# Designing a minibinder against the mini-circle protein

The target is the mini-circle protein from Actinomycetes.

Target sequence: MTATVEPVTAERAALEHFLDAQRAAVVDIVEGLDEAGLARTTVPSGWTPDSLLRHLSGAEYYWFGVVMGVASNEKDDAFTAADQYRAQVAASVRAIRDMPLDTPTSGPVVDGLVDEVTTLRGVILHMIEETARHAGHLDIARELIDGQTGRGPR

Starting binder: MARRRRARRRGEGGRGFTEEDLEEIVRLVRKRLPNASEERLRHIAPVVIFVYRNFPDLTIEEIIDMILF

All structures and binding effects here come from predicting and scoring complexes, not from measurement.

## Step 1: H43L+M66L

H43L+M66L is disfavored by the calculation. In the starting binder, H43 on helix 2 hydrogen-bonds to target D111, while M66 on helix 3 rests against target G58, Y61 and Y62. The variant has no reliably predicted binding position. Leucine cannot supply that side-chain hydrogen bond and is shaped differently from methionine, so either substitution could be responsible.

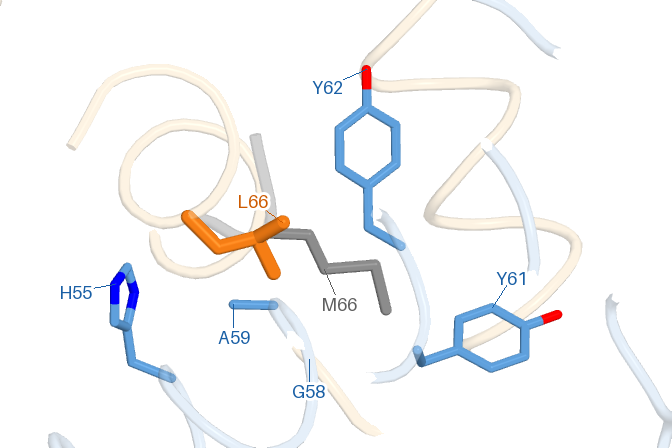
M66L near target H55, G58, Y61 and Y62, with the old side chain gray, the new one orange and target residues blue. Dashes in these pictures mark polar contacts in a single prediction; the description keeps to bonds found in a majority of the models.

## Step 2: D21E+F50Y

D21E+F50Y is predicted to boost binding and becomes the best design so far. Position 21, on helix 1, makes no lasting target contact with either side chain. On helix 2, tyrosine preserves phenylalanine's contact with target P108, a typical pairing of an aromatic ring with proline. Binder H43 loses its hydrogen bond to target D111, so the contacts leave the gain unexplained.

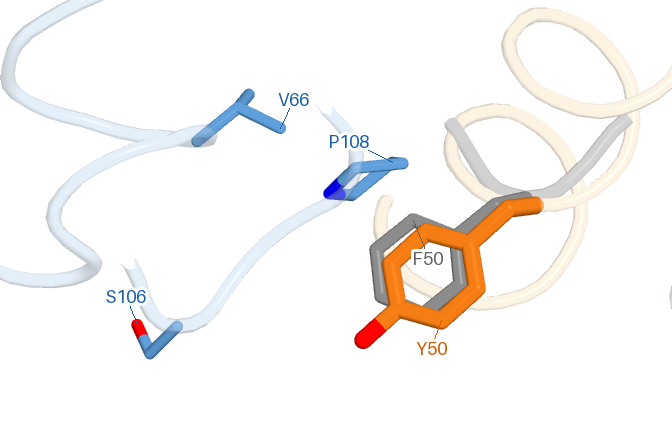
F50Y beside target V66, S106 and P108.

## Step 3: G16P+E19D

By the score, G16P+E19D is inferior, and it is dropped. Neither loop residue G16 nor E19 on helix 1 steadily touches the target, yet the variant's placement becomes uncertain. Contacts offer no explanation, though proline might restrict a loop that needs glycine's flexibility.

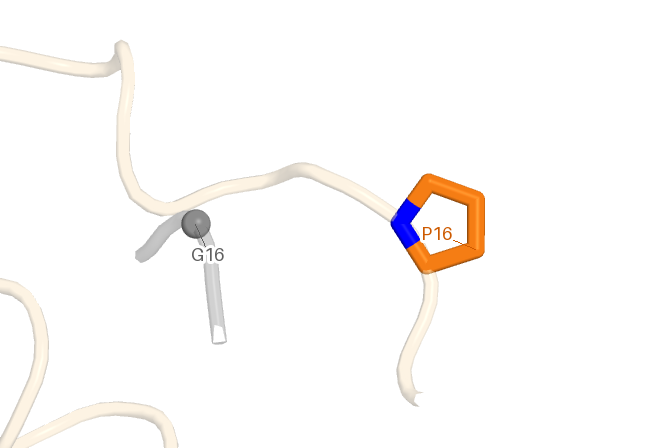
G16P laid onto the earlier design's pose, with no target residue close enough to draw.

## Step 4: D65L+M66V

D65L+M66V, both on helix 3, is expected to reduce affinity and is not kept. Binder D65 hydrogen-bonds through its backbone to target H55, and M66 lies against target G58, Y61 and Y62. The new contacts cannot be assigned reliably. Valine may be too short to replace methionine, but the loss of aspartate could also matter.

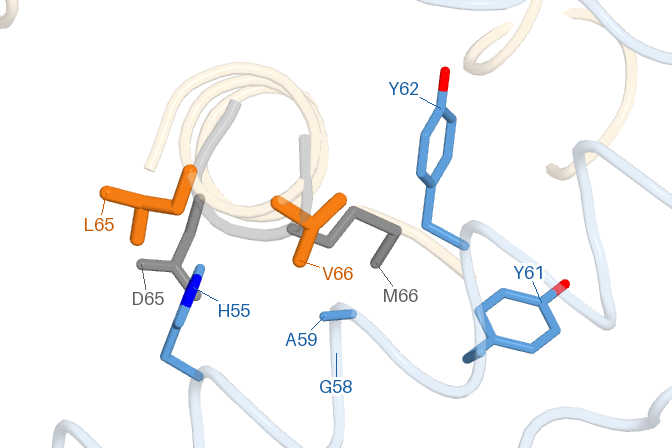
D65L+M66V near target H55, G58, Y61 and Y62.

## Step 5: N54V

The calculation strongly disfavors N54V, which is discarded. N54 on helix 2 has no persistent target contact, but replacing it leaves no convincing bound arrangement. The cause may lie within the binder, since branched, nonpolar valine has different backbone preferences from asparagine.

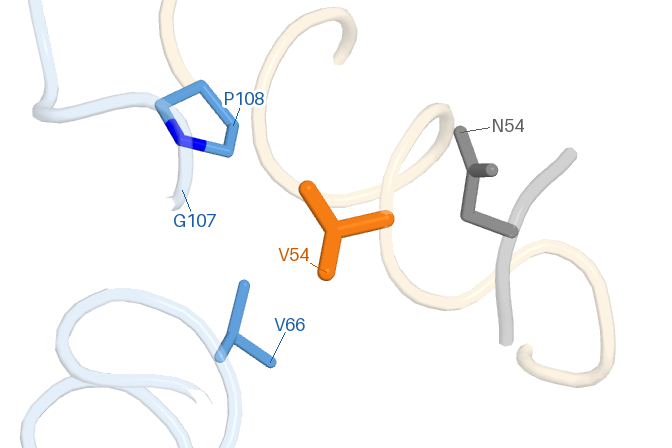
N54V laid onto the earlier design's pose, near target V66, G107 and P108.

## Step 6: D65M

D65M is predicted to diminish binding sharply, so aspartate stays. The backbone hydrogen bond from D65 to target H55 gives way to an uncertain interface. Methionine has the same backbone groups, which suggests that aspartate's side chain matters too, perhaps by positioning this end of helix 3.

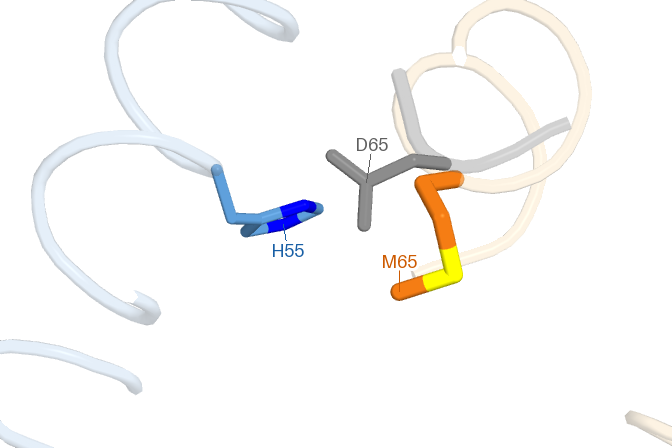
D65M beside target H55.

## Step 7: I67V+L68R

I67V+L68R is far inferior by the score and is set aside. Binder I67 on helix 3 touches target Y62 and V110, while the backbone of loop residue L68 hydrogen-bonds to target H55. The variant cannot be placed with confidence. A shorter hydrophobic side chain, a new positive charge, or both may unsettle this region.

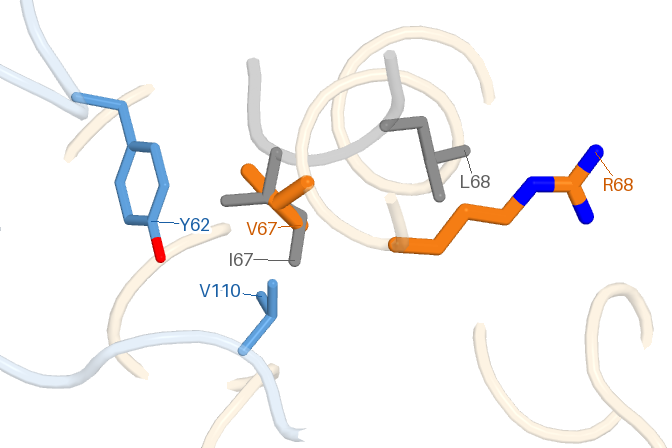
I67V+L68R with target Y62 and V110.

## Step 8: M66F

M66F is predicted to be tolerated, with essentially no change, and methionine is retained. Phenylalanine keeps the contacts with target G58 and Y61 but loses the one with Y62. Because glycine has no side chain, the target helix may offer room here for either large hydrophobic residue.

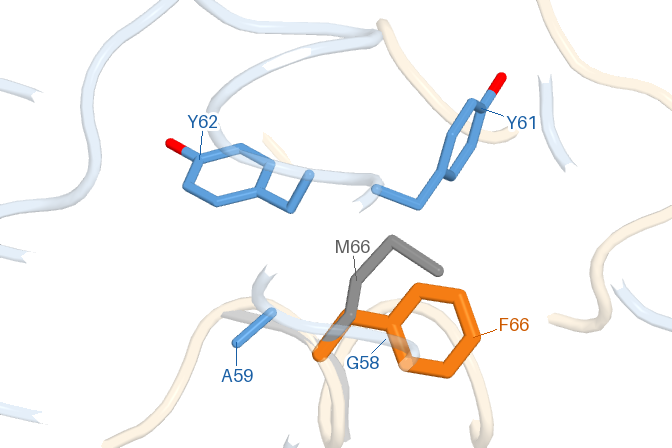
M66F against target G58, A59, Y61 and Y62.

## Step 9: D65N+I67V

D65N+I67V is predicted to be damaging and is not carried forward. Previously, binder D65 bonds through its backbone to target H55, and I67 meets target Y62 and V110; afterward, no dependable complex emerges. One substitution removes a charge and the other a methyl group, and their effects cannot be separated here.

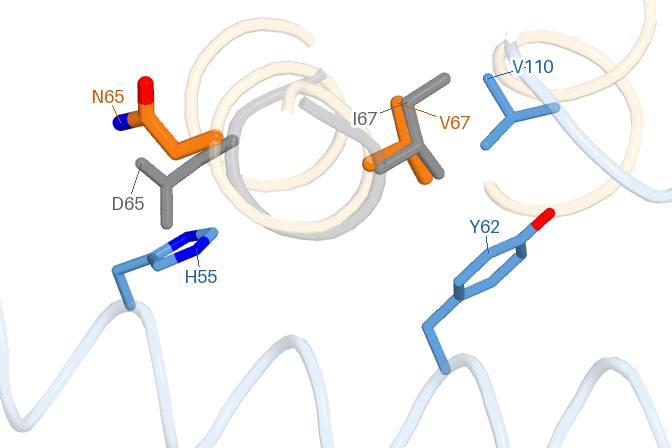
D65N+I67V near target H55, Y62 and V110.

## Step 10: Y50A+L58F

The calculation disfavors Y50A+L58F, leaving the best design so far unchanged. Binder Y50 leans on target P108, whereas loop residue L58 only grazes target Y61 and N73. The variant's binding position is unclear. Removing the ring at position 50 is a plausible cause, although added bulk at 58 may contribute.

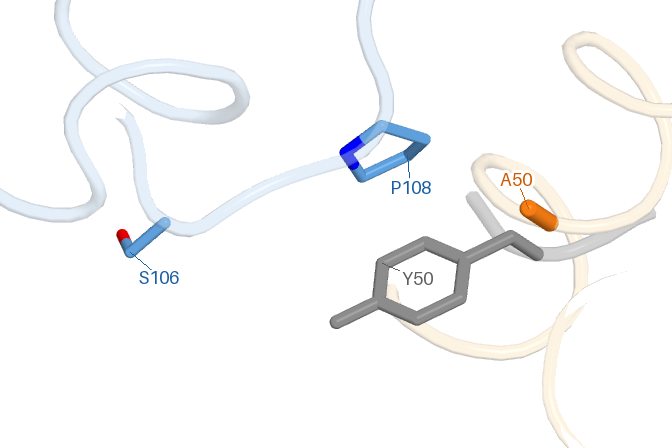
Y50A beside target S106 and P108.

## Step 11: V47W+D65T

V47W+D65T is expected to reduce affinity greatly and is rejected. Binder V47 on helix 2 nestles among target Y62, P108 and V110, and the D65 backbone bonds to target H55. No trustworthy arrangement replaces these contacts. Tryptophan may overcrowd valine's site, but step 6 shows that replacing D65 alone can be very costly.

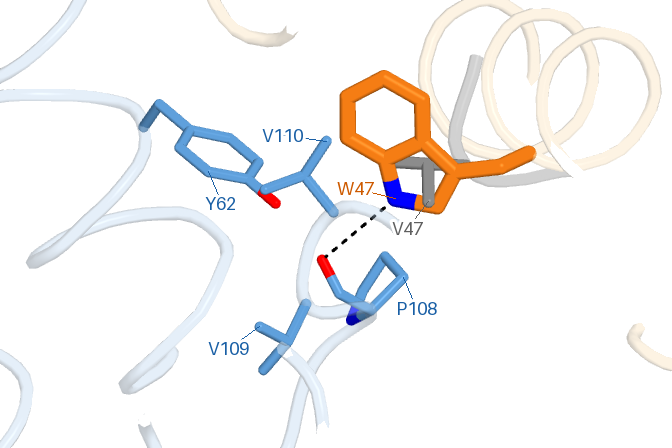
V47W among target Y62, P108, V109 and V110.

## Step 12: F55R

F55R is favored by the calculation and joins the best design so far. In this binder loop, phenylalanine touches target V66; arginine instead lies against target Y61 and hydrogen-bonds to target N73. Its long chain and polar tip may suit a site offering both aromatic and polar partners. Elsewhere, binder R40, Y50 and V51 gain contacts with target D111, V66 and Y62, respectively.

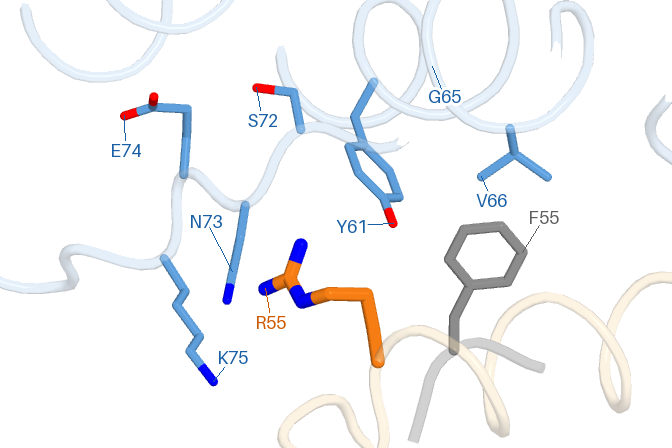
F55R with target residues including Y61, V66, N73 and K75.

## Step 13: R40K+V47E

R40K+V47E is predicted to be highly damaging and is dropped. On helix 2, R40 forms a salt bridge with target D111, and V47 contacts target Y62 and P108. The variant's interface is uncertain. Lysine keeps the charge but alters its geometry, while glutamate brings charge into a largely nonpolar site. The latter seems costlier, though neither is tested alone.

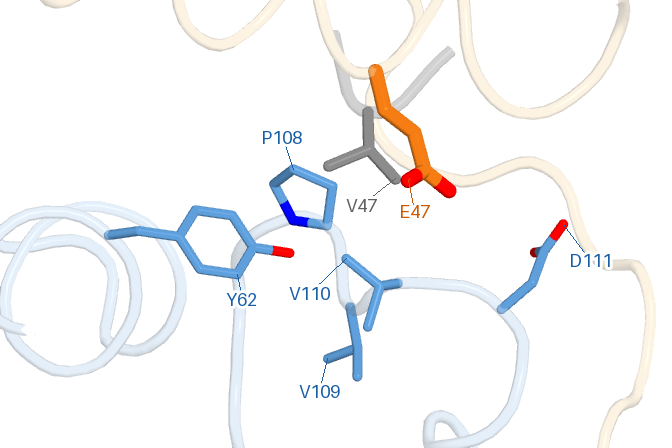
V47E near target Y62, P108, V110 and D111.

## Step 14: R40H+V47L

By the score, R40H+V47L is much inferior, so R40 and V47 remain. Their salt bridge to target D111 and packing against target Y62 and P108 have no reliable counterparts in the variant. Histidine, shorter and mostly neutral, is a poor salt-bridge partner, and leucine may be too large for valine's space. Either could explain the loss.

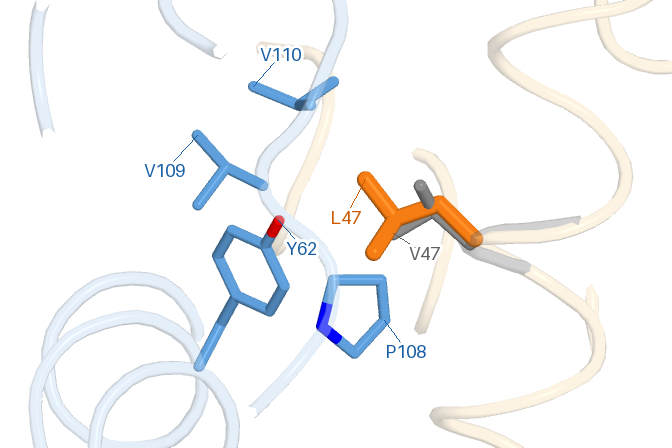
V47L laid onto the earlier design's pose, near target Y62, P108, V109 and V110.

## Step 15: R55N+F69P

R55N+F69P is expected to enhance affinity, and both substitutions are kept. Binder N55 preserves arginine's packing against target Y61 and hydrogen bond to N73, and adds a hydrogen bond to Y61. At the binder's C-terminus, F69 by now only brushes target H55, E130 and R133; proline settles against E130 and makes a backbone hydrogen bond to R133. A closer fit at either site could account for the gain.

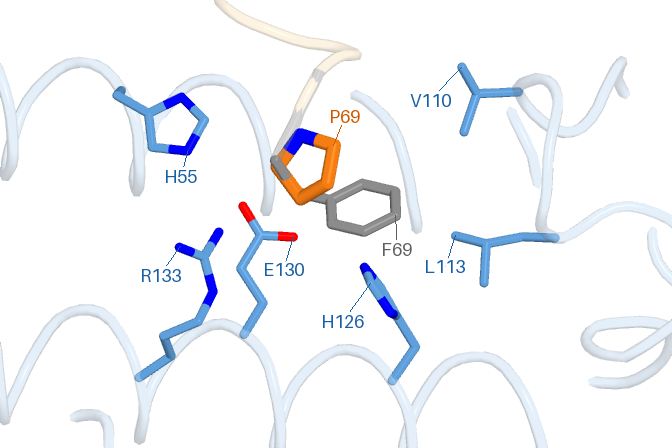
F69P with target residues including H55, H126, E130 and R133.

## Step 16: R15E+P46R

R15E+P46R is superior by the score and becomes the best design so far. Neither loop position 15 nor position 46 on helix 2 steadily contacts the target, before or after. However, binder H43 gains a hydrogen bond to the backbone of target V109. Removing proline may let helix 2 sit more favorably, but R15E could also contribute.

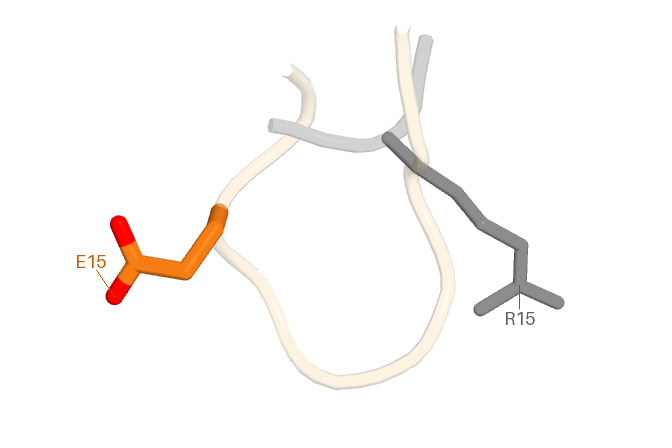
R15E with the old binder laid onto the new pose and no target residue close enough to draw.

## Step 17: M1P+I44V

M1P+I44V is neither favored nor disfavored by the calculation and is not adopted. The binder's first residue has no stable target contact in either form. On helix 2, I44 lightly touches target V110 and D111, and valine grazes only D111, suggesting that little is at stake.

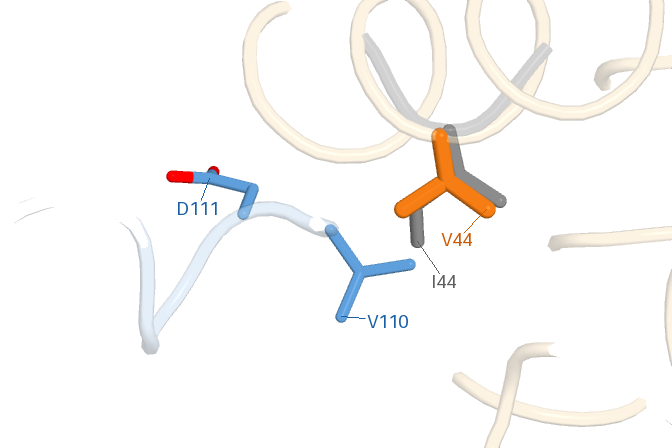
I44V beside target V110 and D111.

## Step 18: M66D+P69R

M66D+P69R is predicted to diminish binding severely and is discarded. Binder M66 covers target G58, Y61 and Y62, and P69 meets target E130; the variant finds no well-defined position. Burying aspartate against the tyrosines would probably be costly, although replacing proline may also hurt.

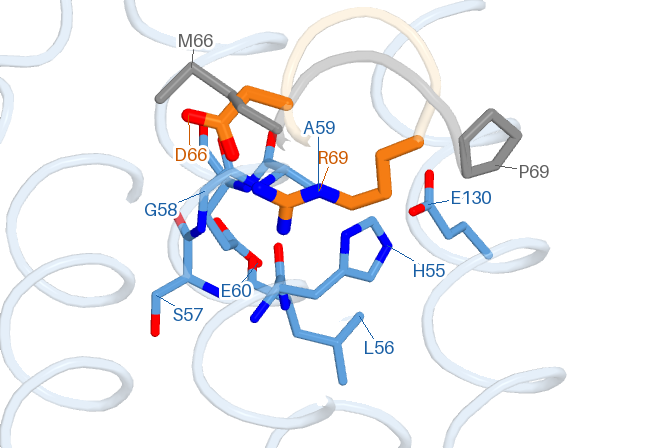
M66D+P69R laid onto the earlier design's pose, with target residues including H55, G58, E60 and E130.

## Step 19: I44V

I44V alone is predicted to be tolerated, without clear gain, so isoleucine stays. Valine rests against target V110, where isoleucine only skims V110 and D111. Together with step 17, this suggests that either branched side chain serves.

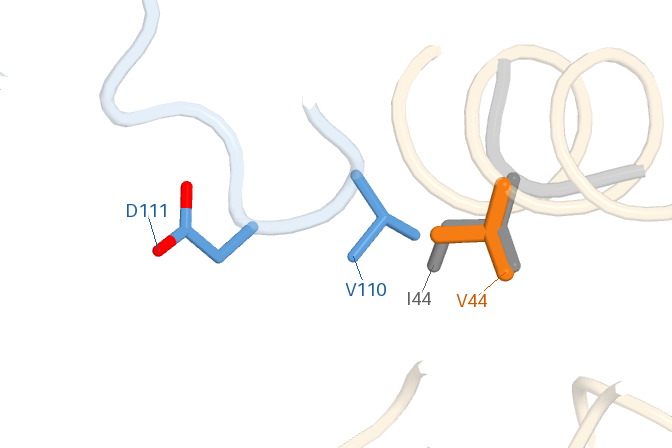
I44V near target V110 and D111.

## The final design

The overall best design comes from step 16: MARRRRARRRGEGGEGFTEEELEEIVRLVRKRLPNASEERLRHIARVVIYVYRNNPDLTIEEIIDMILP

It carries R15E+D21E+P46R+F50Y+F55N+F69P relative to the start. It is far superior to the starting binder by the score, and its interface is predicted with confidence.

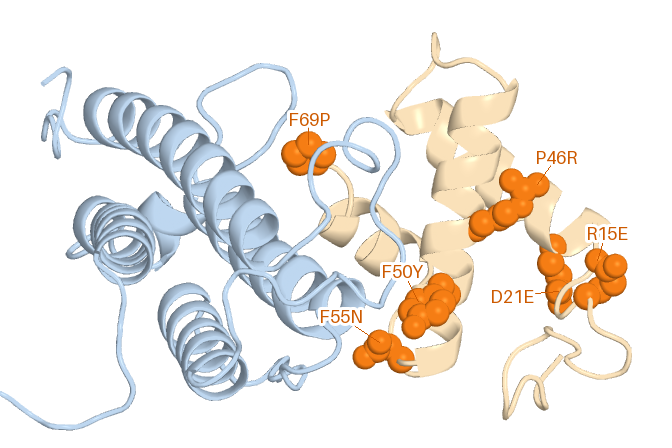
The final complex, with the target pale blue, the binder pale orange and side chains that differ from the start as orange spheres.

## What this target wants from a binder

The predictions favor a hydrophobic center. Binder V47, Y50 and V51 together cover target Y62, V66 and P108, while binder M66 and I67 cover target G58, Y61 and Y62. The preferred pattern is compact valine at 47, an aromatic ring at 50, methionine or phenylalanine at 66, and isoleucine at 67, though much of this evidence comes from paired substitutions.

Around that center, the favored design makes polar contacts. Binder R40 and E62 form salt bridges with target D111 and K75, respectively, and binder H43 hydrogen-bonds to the target loop at V109 and D111. Binder position 55 benefits from a polar side chain that reaches target Y61 and N73. The backbone of binder D65 bonds to target H55, and binder P69 sits against target E130.

The predictions argue against N54V and D65M, each strongly disfavored alone; indeed, every variant replacing D65 fares worse. With less certainty, they also discourage charge at binder positions 47 and 66, extra bulk at 47, and shorter side chains at 50, 66 and 67.